The target is a cyclophilin TM1367-like domain-containing protein from the TACK group.

Target sequence: MIVSMYKHLSPLTVLHLSRKMPYETHAIRQRDTIVMPLNIIVGKEKSRSVYKRGDVVYSPQEGAIVVFLKNTTPSRAYNIIGEVEEGLDLLDSIKHAESIKIERIEEN

Starting nanobody, numbered sequentially along the chain: QVQLVESGGGLVQAGGSLRLSCAASGSESDFGFTGWYRQAPGKQRELVAAIFIGGTILYADSVKGRFTLSRDNAKNTVYLQMNSLKPEDTAVYYCNVSEGRHYWGQGTQVTVSS

Predicted starting complex, target first:
């Protein structure tokens, strides 16, 4: 699975995420999202009123990356960090939880 | 380095209750995503319940309503209260902390009879 991060939308969040990588965690299915805890404490940055399938955000409240699997109107603030480039269907196939490793490959 | 000590497992009759504890010690006084996994013989390890750093709790559907996860930050301890136990809950239960890498306890056996 490949996820692209965009520094220009939530630059402090992306910086802190990059500093933690590589990082071993879980990919956890919660309804129409996949949640990946990273335990980073950051403030609010750029958000949207709606998110679409494949959008990747950071939840300051959960300390976790969240990937949307379907179009969603959010009930909480998220920091926009990027989108899934490849492997969204593989990510969507997770029914409960999987152990994963998150590594930096490329930044925009 | 984080050390995890699990306790509270044992043998119990169906319908009974057990309370598992996982105490964390080491160089960190607060740790991130923490939870319980279980593995029955011949099965994959599965997530049972976990708490995010911000306090949100999740449960596997198979245990929702029967198991309760709680955290005592002062003691760096998480608890899993298991009620209405069923034979299919029989497994080795593992505490996990995810902070940069996975830290696992040695496991505690839970056996639910007939």
């Amino acid at each position: 699975m490949i996820v692209s991060m965009y520094k220009h939308l939530s630059p402090l969040t992306v910086l802190h995420l990059s500093r933690k990588m590589p990082y071993e965690t879980h990919a956890i299915r919660q309804r129409d999202t996949i949640v990946m805890p990273l335990n980073i404490i950051v403030g609010k940055e750029k958000s949207r009123s709606v998110y679409k399938r494949g959008d990747v955000v950071y939840s300051p409240q959960e300390g976790a990356i969240v990937v949307f699997l379907k179009n969603t109107t959010p009930s909480r603030a998220y920091n926009i960090i990027g989108e899934v480039e490849e492997g969204l269907d593989l990510l969507d196939s997770i029914k409960h939880a999987e152990s994963i490793k998150i590594e930096r490959i490329e930044e925009n | 380095q984080v050390q995890l000590v699990e306790s509270g497992g044992g043998l119990v009759q169906a319908g009974g209750s057990l309370r598992l504890s996982c105490a964390a010690s080491g160089s960190e006084s607060d740790f991130g995503f923490t939870g319980w996994y279980r593995q029955a013989p011949g099965k994959q390890r599965e997530l049972v319940a976990a708490i995010f750093i911000g306090g949100t709790i999740l449960y596997a559907d198979s245990v929702k309503g029967r198991f309760t996860l709680s955290r005592d930050n002062a003691k760096n301890t998480v608890y899993l209260q298991m009620n209405s136990l069923k034979p299919e809950d029989t497994a080795v239960y593992y505490c996990n902390v995810s902070e940069g890498r996975h830290y696992w306890g040695q496991g505690t056996q839970v056996t639910v009879s007939s």

All structures and binding effects here are predictions from computer-modelled interfaces, not measurements.

Problem: What does H102L do in the nanobody's CDR3?

Solution: It brings a predicted gain. H102 lies against the target's E24, T25 and H26 and hydrogen bonds to the T25 backbone. Leucine gives up that bond but touches the same residues, while the binder's S98 switches its hydrogen bond from H26 to T25. This stretch of strand may prefer a nonpolar cover to a polar partner. H102L is carried forward.

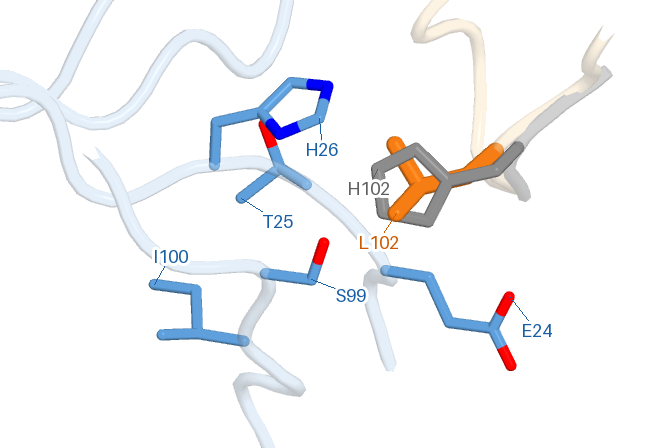
H102L beside the target's E24, T25 and H26, with the old side chain in gray, the new one in orange and target residues in blue. Throughout, dashed lines are the polar contacts of just the one model drawn; the text goes by what most predictions agree on, which may be fewer bonds.

Problem: How does F52L in CDR2 compare with the best design so far?

Solution: It is predicted to impair binding. F52 spans the target's V35, P37 and E62, whereas leucine reaches only P37. The binder's F33 and S98 also lose their backbone hydrogen bonds to the target's N39. A broad ring probably covers this patch better, and F52 stays.

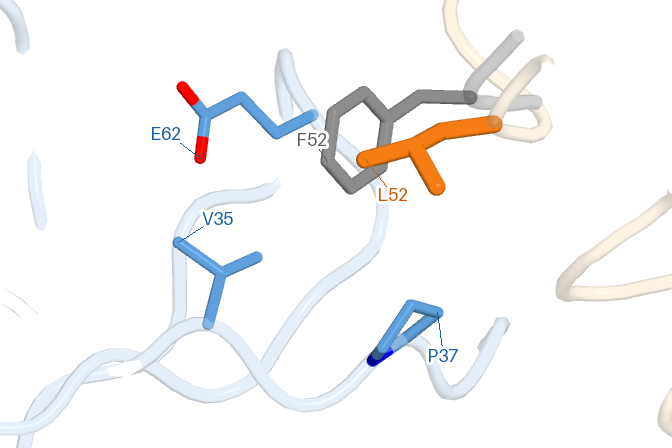
F52L with the target's V35, P37 and E62.

Problem: What happens with E99N/L102S, both in CDR3?

Solution: The pair gives a predicted loss and is dropped. The binder's E99 hydrogen bonds to the target's N39, but the shorter asparagine only grazes L38 and N39. Serine at 102 keeps contact with the target's E24 and lets go of T25 and H26. Both mutations shrink the contact, so either could be responsible.

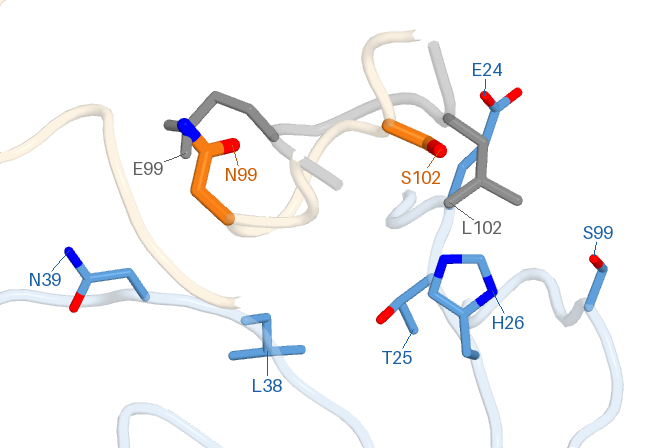
E99N/L102S with the target's E24, T25, H26, L38 and N39.

Problem: What is the effect of G100F in CDR3?

Solution: The mutation is predicted to be harmful. The backbone hydrogen bond to the target's E24 survives, and the new ring meets K20 and Y23. Elsewhere, though, the binder's F33 and S98 lose their backbone bonds to N39, and its framework L47 leaves I28. The bulk may shift how the nanobody sits, so glycine remains.

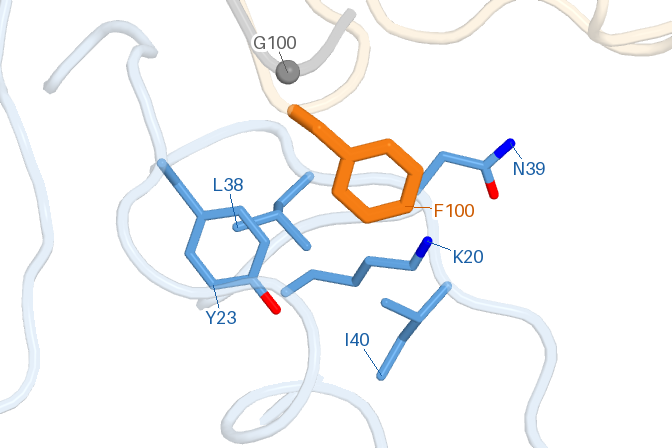
G100F with the target's K20, Y23 and N39.

Problem: How does F33Y/S98I, in CDR1 and CDR3, fare?

Solution: This design is predicted to boost binding. Y33 rests on the target's H26, I28 and P37, as phenylalanine did. I98 trades serine's hydrogen bond to T25 for nonpolar contact with Y23, T25 and P37, and both positions keep their backbone bonds to N39. In CDR2, I53 reaches the target's E62 and G54 forms a backbone bond with Q61, though the binder's E99 loses its bond to N39.

Fuller packing around P37 may help, but this design alone cannot divide the credit. Both mutations join the best design so far.

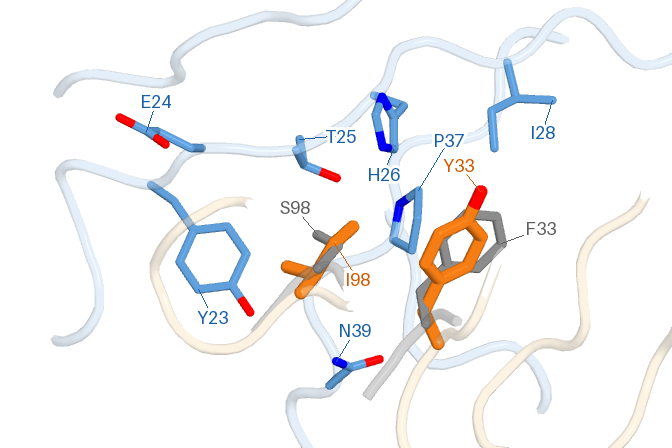
F33Y/S98I with the target's Y23, T25, H26, I28, P37 and N39.

Problem: What comes of I98L/G100F in CDR3?

Solution: A predicted loss, so neither is kept. Leucine moves away from the target's Y23 and T25 toward L38 and N39, still touching P37. F100 finds no lasting partner, and glycine's backbone bond to E24 disappears. Since G100F was already unfavorable alone, leucine's share is unclear.

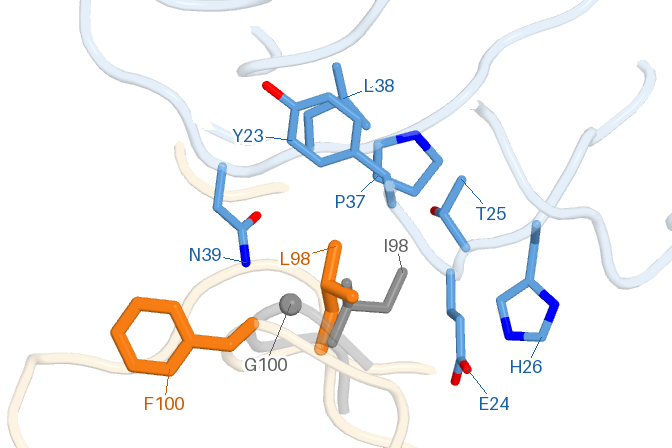
I98L/G100F with the target's Y23, E24, T25, P37, L38 and N39.

Problem: How does the nanobody respond to Y33R/L58Y, in CDR1 and CDR2?

Solution: The pair is predicted to diminish binding sharply, and the nanobody docks differently. R33 leaves the target's H26 and I28, lies along P37 and E62, and hydrogen bonds to N39 and the backbone of L38, Q61, E62 and G63. Position 58 moves from the target's Q30 to I28 and A97. The new bonds apparently fail to make up for the old fit, though neither mutation can be singled out. Both are discarded.

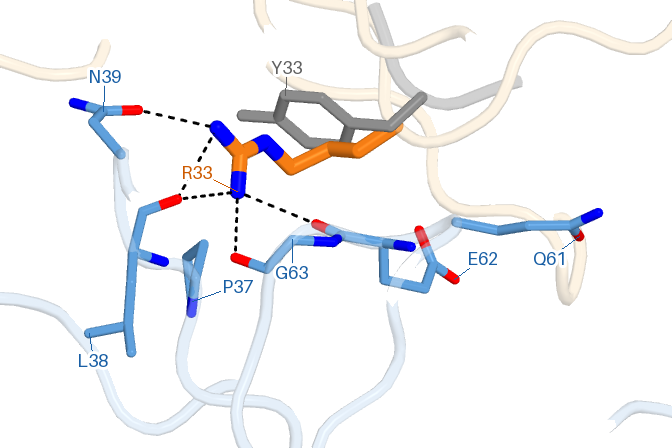
Y33R with the target's P37, L38, N39, Q61, E62 and G63, the old binder laid onto the new pose.

Problem: What does L58I do in CDR2?

Solution: It is predicted to improve binding. In the best design so far, L58 touches only the target's Q30, while isoleucine touches I28 as well. The two side chains are the same size, so branching nearer the backbone probably puts nonpolar surface where I28 can meet it. L58I is carried forward.

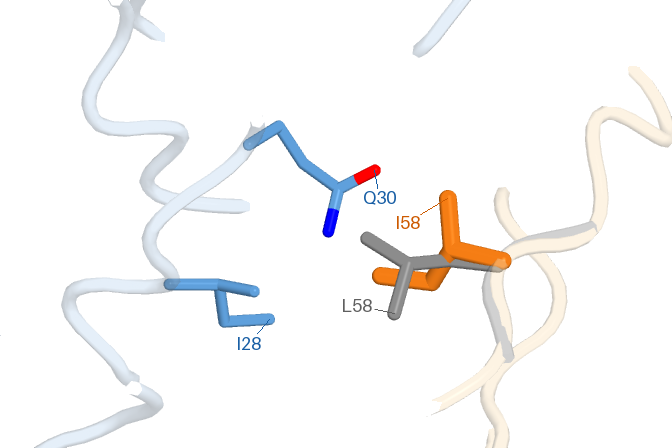
L58I with the target's I28 and Q30.

Problem: What happens when Y33F restores the original CDR1 residue?

Solution: The result is a predicted loss. Either ring contacts the target's H26, I28 and P37, with the same backbone bond to N39, and the binder's I98 even gains contact with H26. The contacts do not explain the difference, but this single mutation shows that the predictions prefer tyrosine here. Y33 stays.

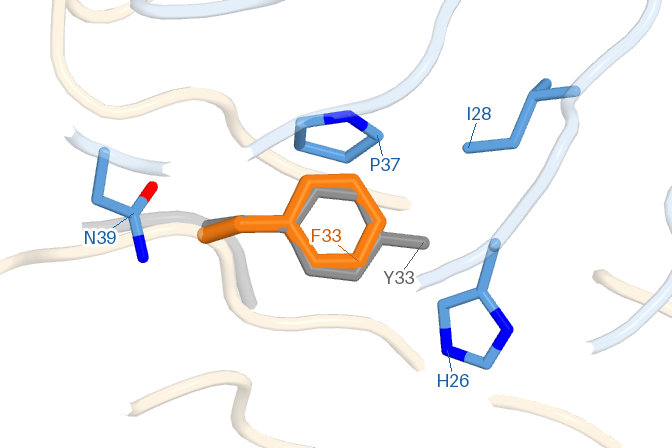
Y33F with the target's H26, I28, P37 and N39.

Problem: How does N96A, at the base of CDR3, affect the design?

Solution: It causes a large predicted loss. N96 both touches and hydrogen bonds to the target's H26, which alanine hardly reaches. The binder's Y33 also slips off H26, L47 off I28 and I53 off E62. The asparagine's amide seems to hold the histidine in a way that steadies the wider interface, and it is retained.

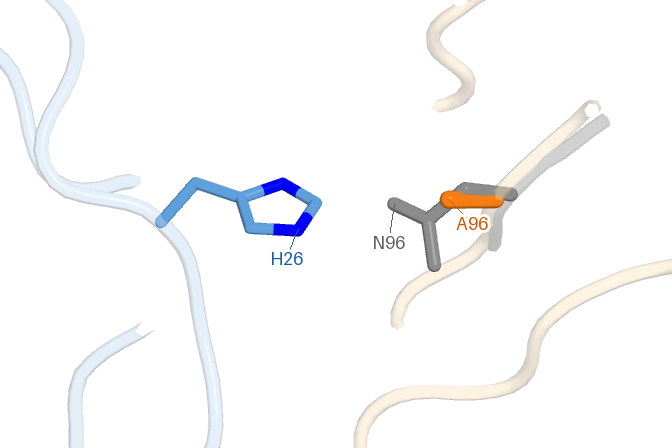
N96A with the target's H26.

Problem: What does R101K change in CDR3?

Solution: It is predicted to be harmless, with no clear benefit. Arginine and lysine both lie against the target's E24, and either long, positive side chain plausibly suits that acidic neighbor. The best design so far keeps R101.

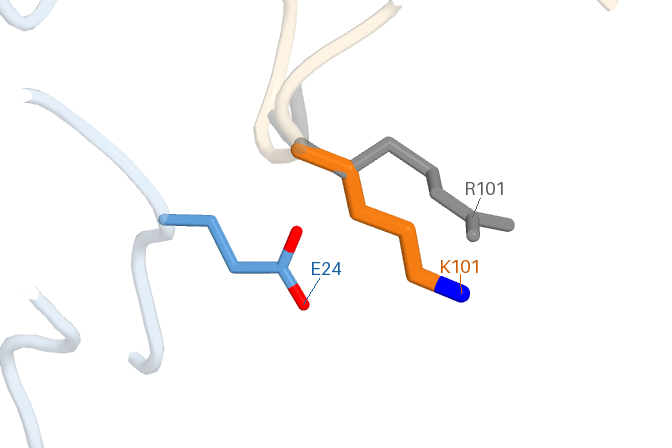
R101K with the target's E24.

Problem: What is the outcome of F52H/I98Y, in CDR2 and CDR3?

Solution: The pair is predicted to be very harmful and is set aside. F52 and I98 both touch the target's P37, with F52 also covering V35 and E62, and I98 covering T25. The variant has no reliable docked arrangement, so its contacts cannot be read. A more polar ring at 52 or crowding at 98 could be the cause.

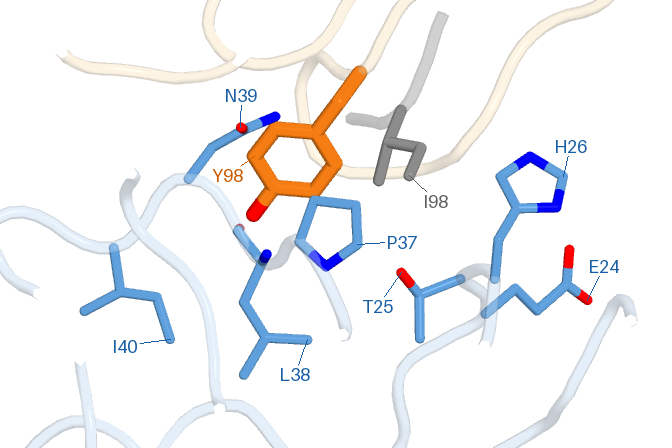
I98Y near the target's T25, P37 and N39, the variant laid onto the earlier design's pose.

Problem: How does Y33F/I98S, which restores two starting residues, compare?

Solution: It is predicted to diminish binding. F33 keeps tyrosine's contacts. S98 regains its hydrogen bond to the target's T25 but leaves P37, while the binder's E99 bonds to N39 again and I53 loses E62. Y33F is unfavorable alone, so serine's own cost is uncertain. Y33 and I98 remain.

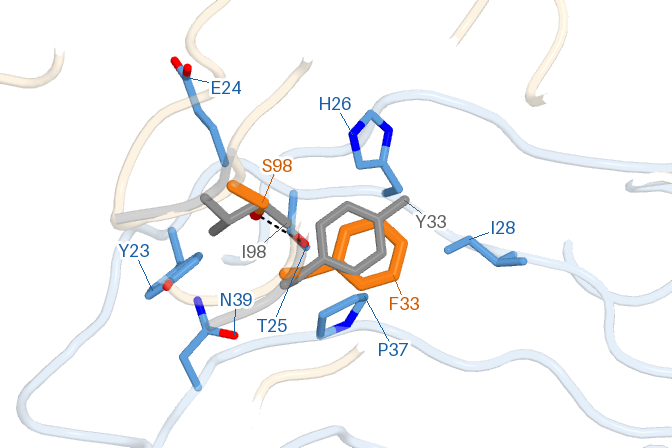
Y33F/I98S with the target's T25, H26, I28, P37 and N39.

Problem: What follows from F52L/N96Q, in CDR2 and CDR3?

Solution: This combination is predicted to impair binding and is not adopted. Glutamine preserves the contact and hydrogen bond with the target's H26. Leucine touches P37 and E62 but misses V35, and the binder's I98 comes away from P37. The earlier F52L result suggests leucine could account for the loss, leaving glutamine's effect open.

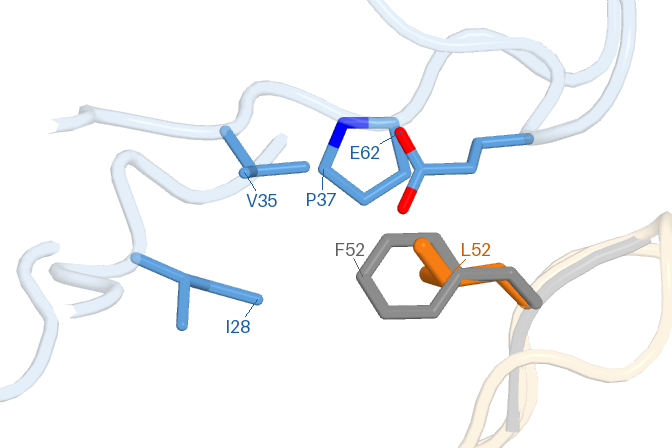
F52L with the target's V35, P37 and E62.

Problem: What does F52I do at the same CDR2 position?

Solution: It gives a large predicted loss. Isoleucine keeps only the target's E62, abandoning both V35 and P37. The binder's L47 also leaves I28, and I53 leaves I41. Being hydrophobic is apparently not enough without the right reach and shape, so F52 stays.

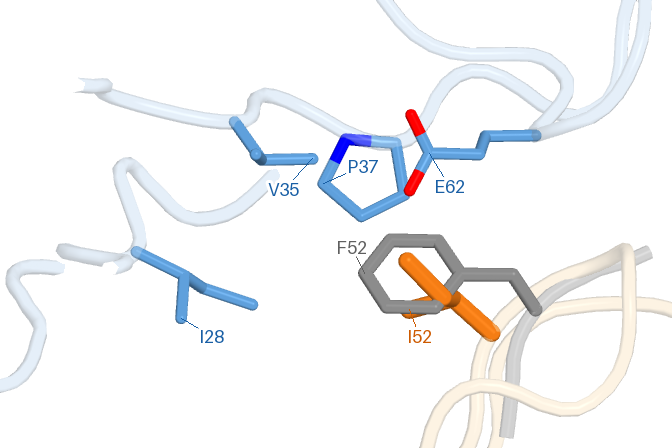
F52I with the target's V35, P37 and E62.

Problem: How does I53A/I58P in CDR2 perform?

Solution: The predicted loss is large, and both are rejected. I53 touches the target's N39, I41 and E62, of which alanine keeps only E62. Proline holds Q30 but loses I28, and may distort the backbone. The binder's F52 shifts from P37 to I28, and new hydrogen bonds from G54 and T56 to E62 seem not to compensate. Either mutation could drive the result.

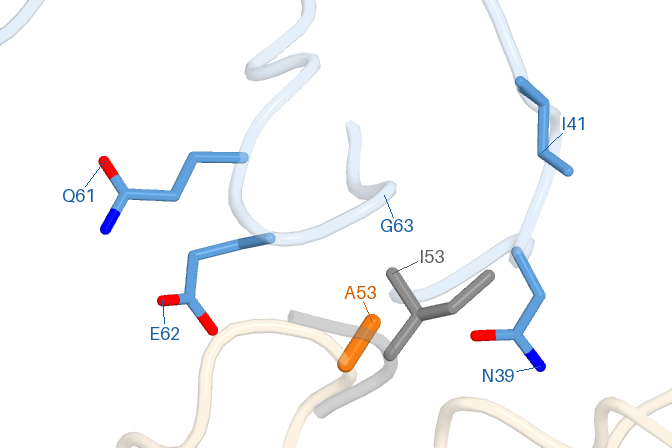
I53A with the target's N39, I41 and E62.

Problem: What is the effect of F52M in CDR2?

Solution: Methionine is predicted to be harmful. It reaches the target's P37 and E62 but, like leucine and isoleucine, misses V35. A flexible chain probably cannot cover the patch as a flat ring does, and F52 is kept.

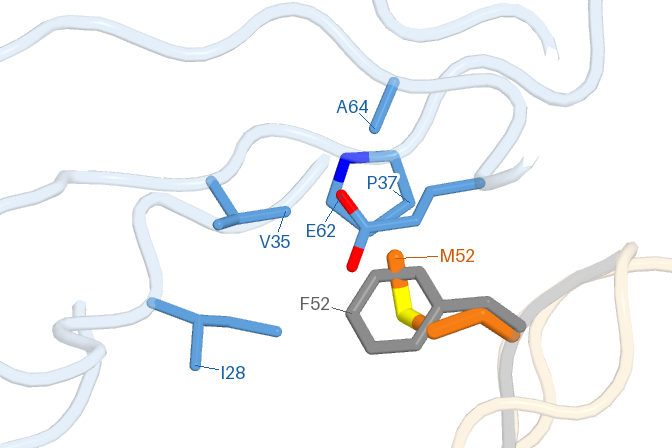
F52M with the target's V35, P37 and E62.

The best design overall carries F33Y/L58I/S98I/H102L. It is predicted to bind far better than the start, with moderate confidence in the modelled interface.

Its sequence: QVQLVESGGGLVQAGGSLRLSCAASGSESDFGYTGWYRQAPGKQRELVAAIFIGGTIIYADSVKGRFTLSRDNAKNTVYLQMNSLKPEDTAVYYCNVIEGRLYWGQGTQVTVSS

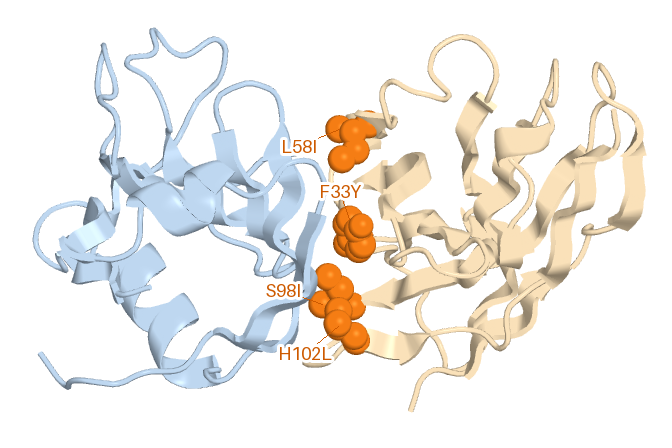
The final complex, with the target in pale blue, the binder in pale orange and side chains that differ from the start as orange spheres.

Against this target, the predictions favor close, mostly nonpolar coverage of the strands carrying T25, H26, I28, V35 and P37. On the binder, that means tyrosine at 33 over H26, I28 and P37, phenylalanine at 52 reaching V35, isoleucine at 58 against I28 and Q30, and leucine at 102 along E24 to H26. I53 and I98 add to this coverage, though neither was changed alone.

The favored design also has well-placed polar partners. The binder's N96 and framework Y37 hydrogen bond to the target's H26, while the backbone at 33 and 98 holds N39, at 54 holds Q61, and at 100 and 102 holds E24. Arginine or lysine serves at 101.

The predictions argue against replacing the ring at 52 with an aliphatic chain, trimming 96 to alanine, or putting phenylalanine in place of G100. They also discourage giving up close packing for extra hydrogen bonds.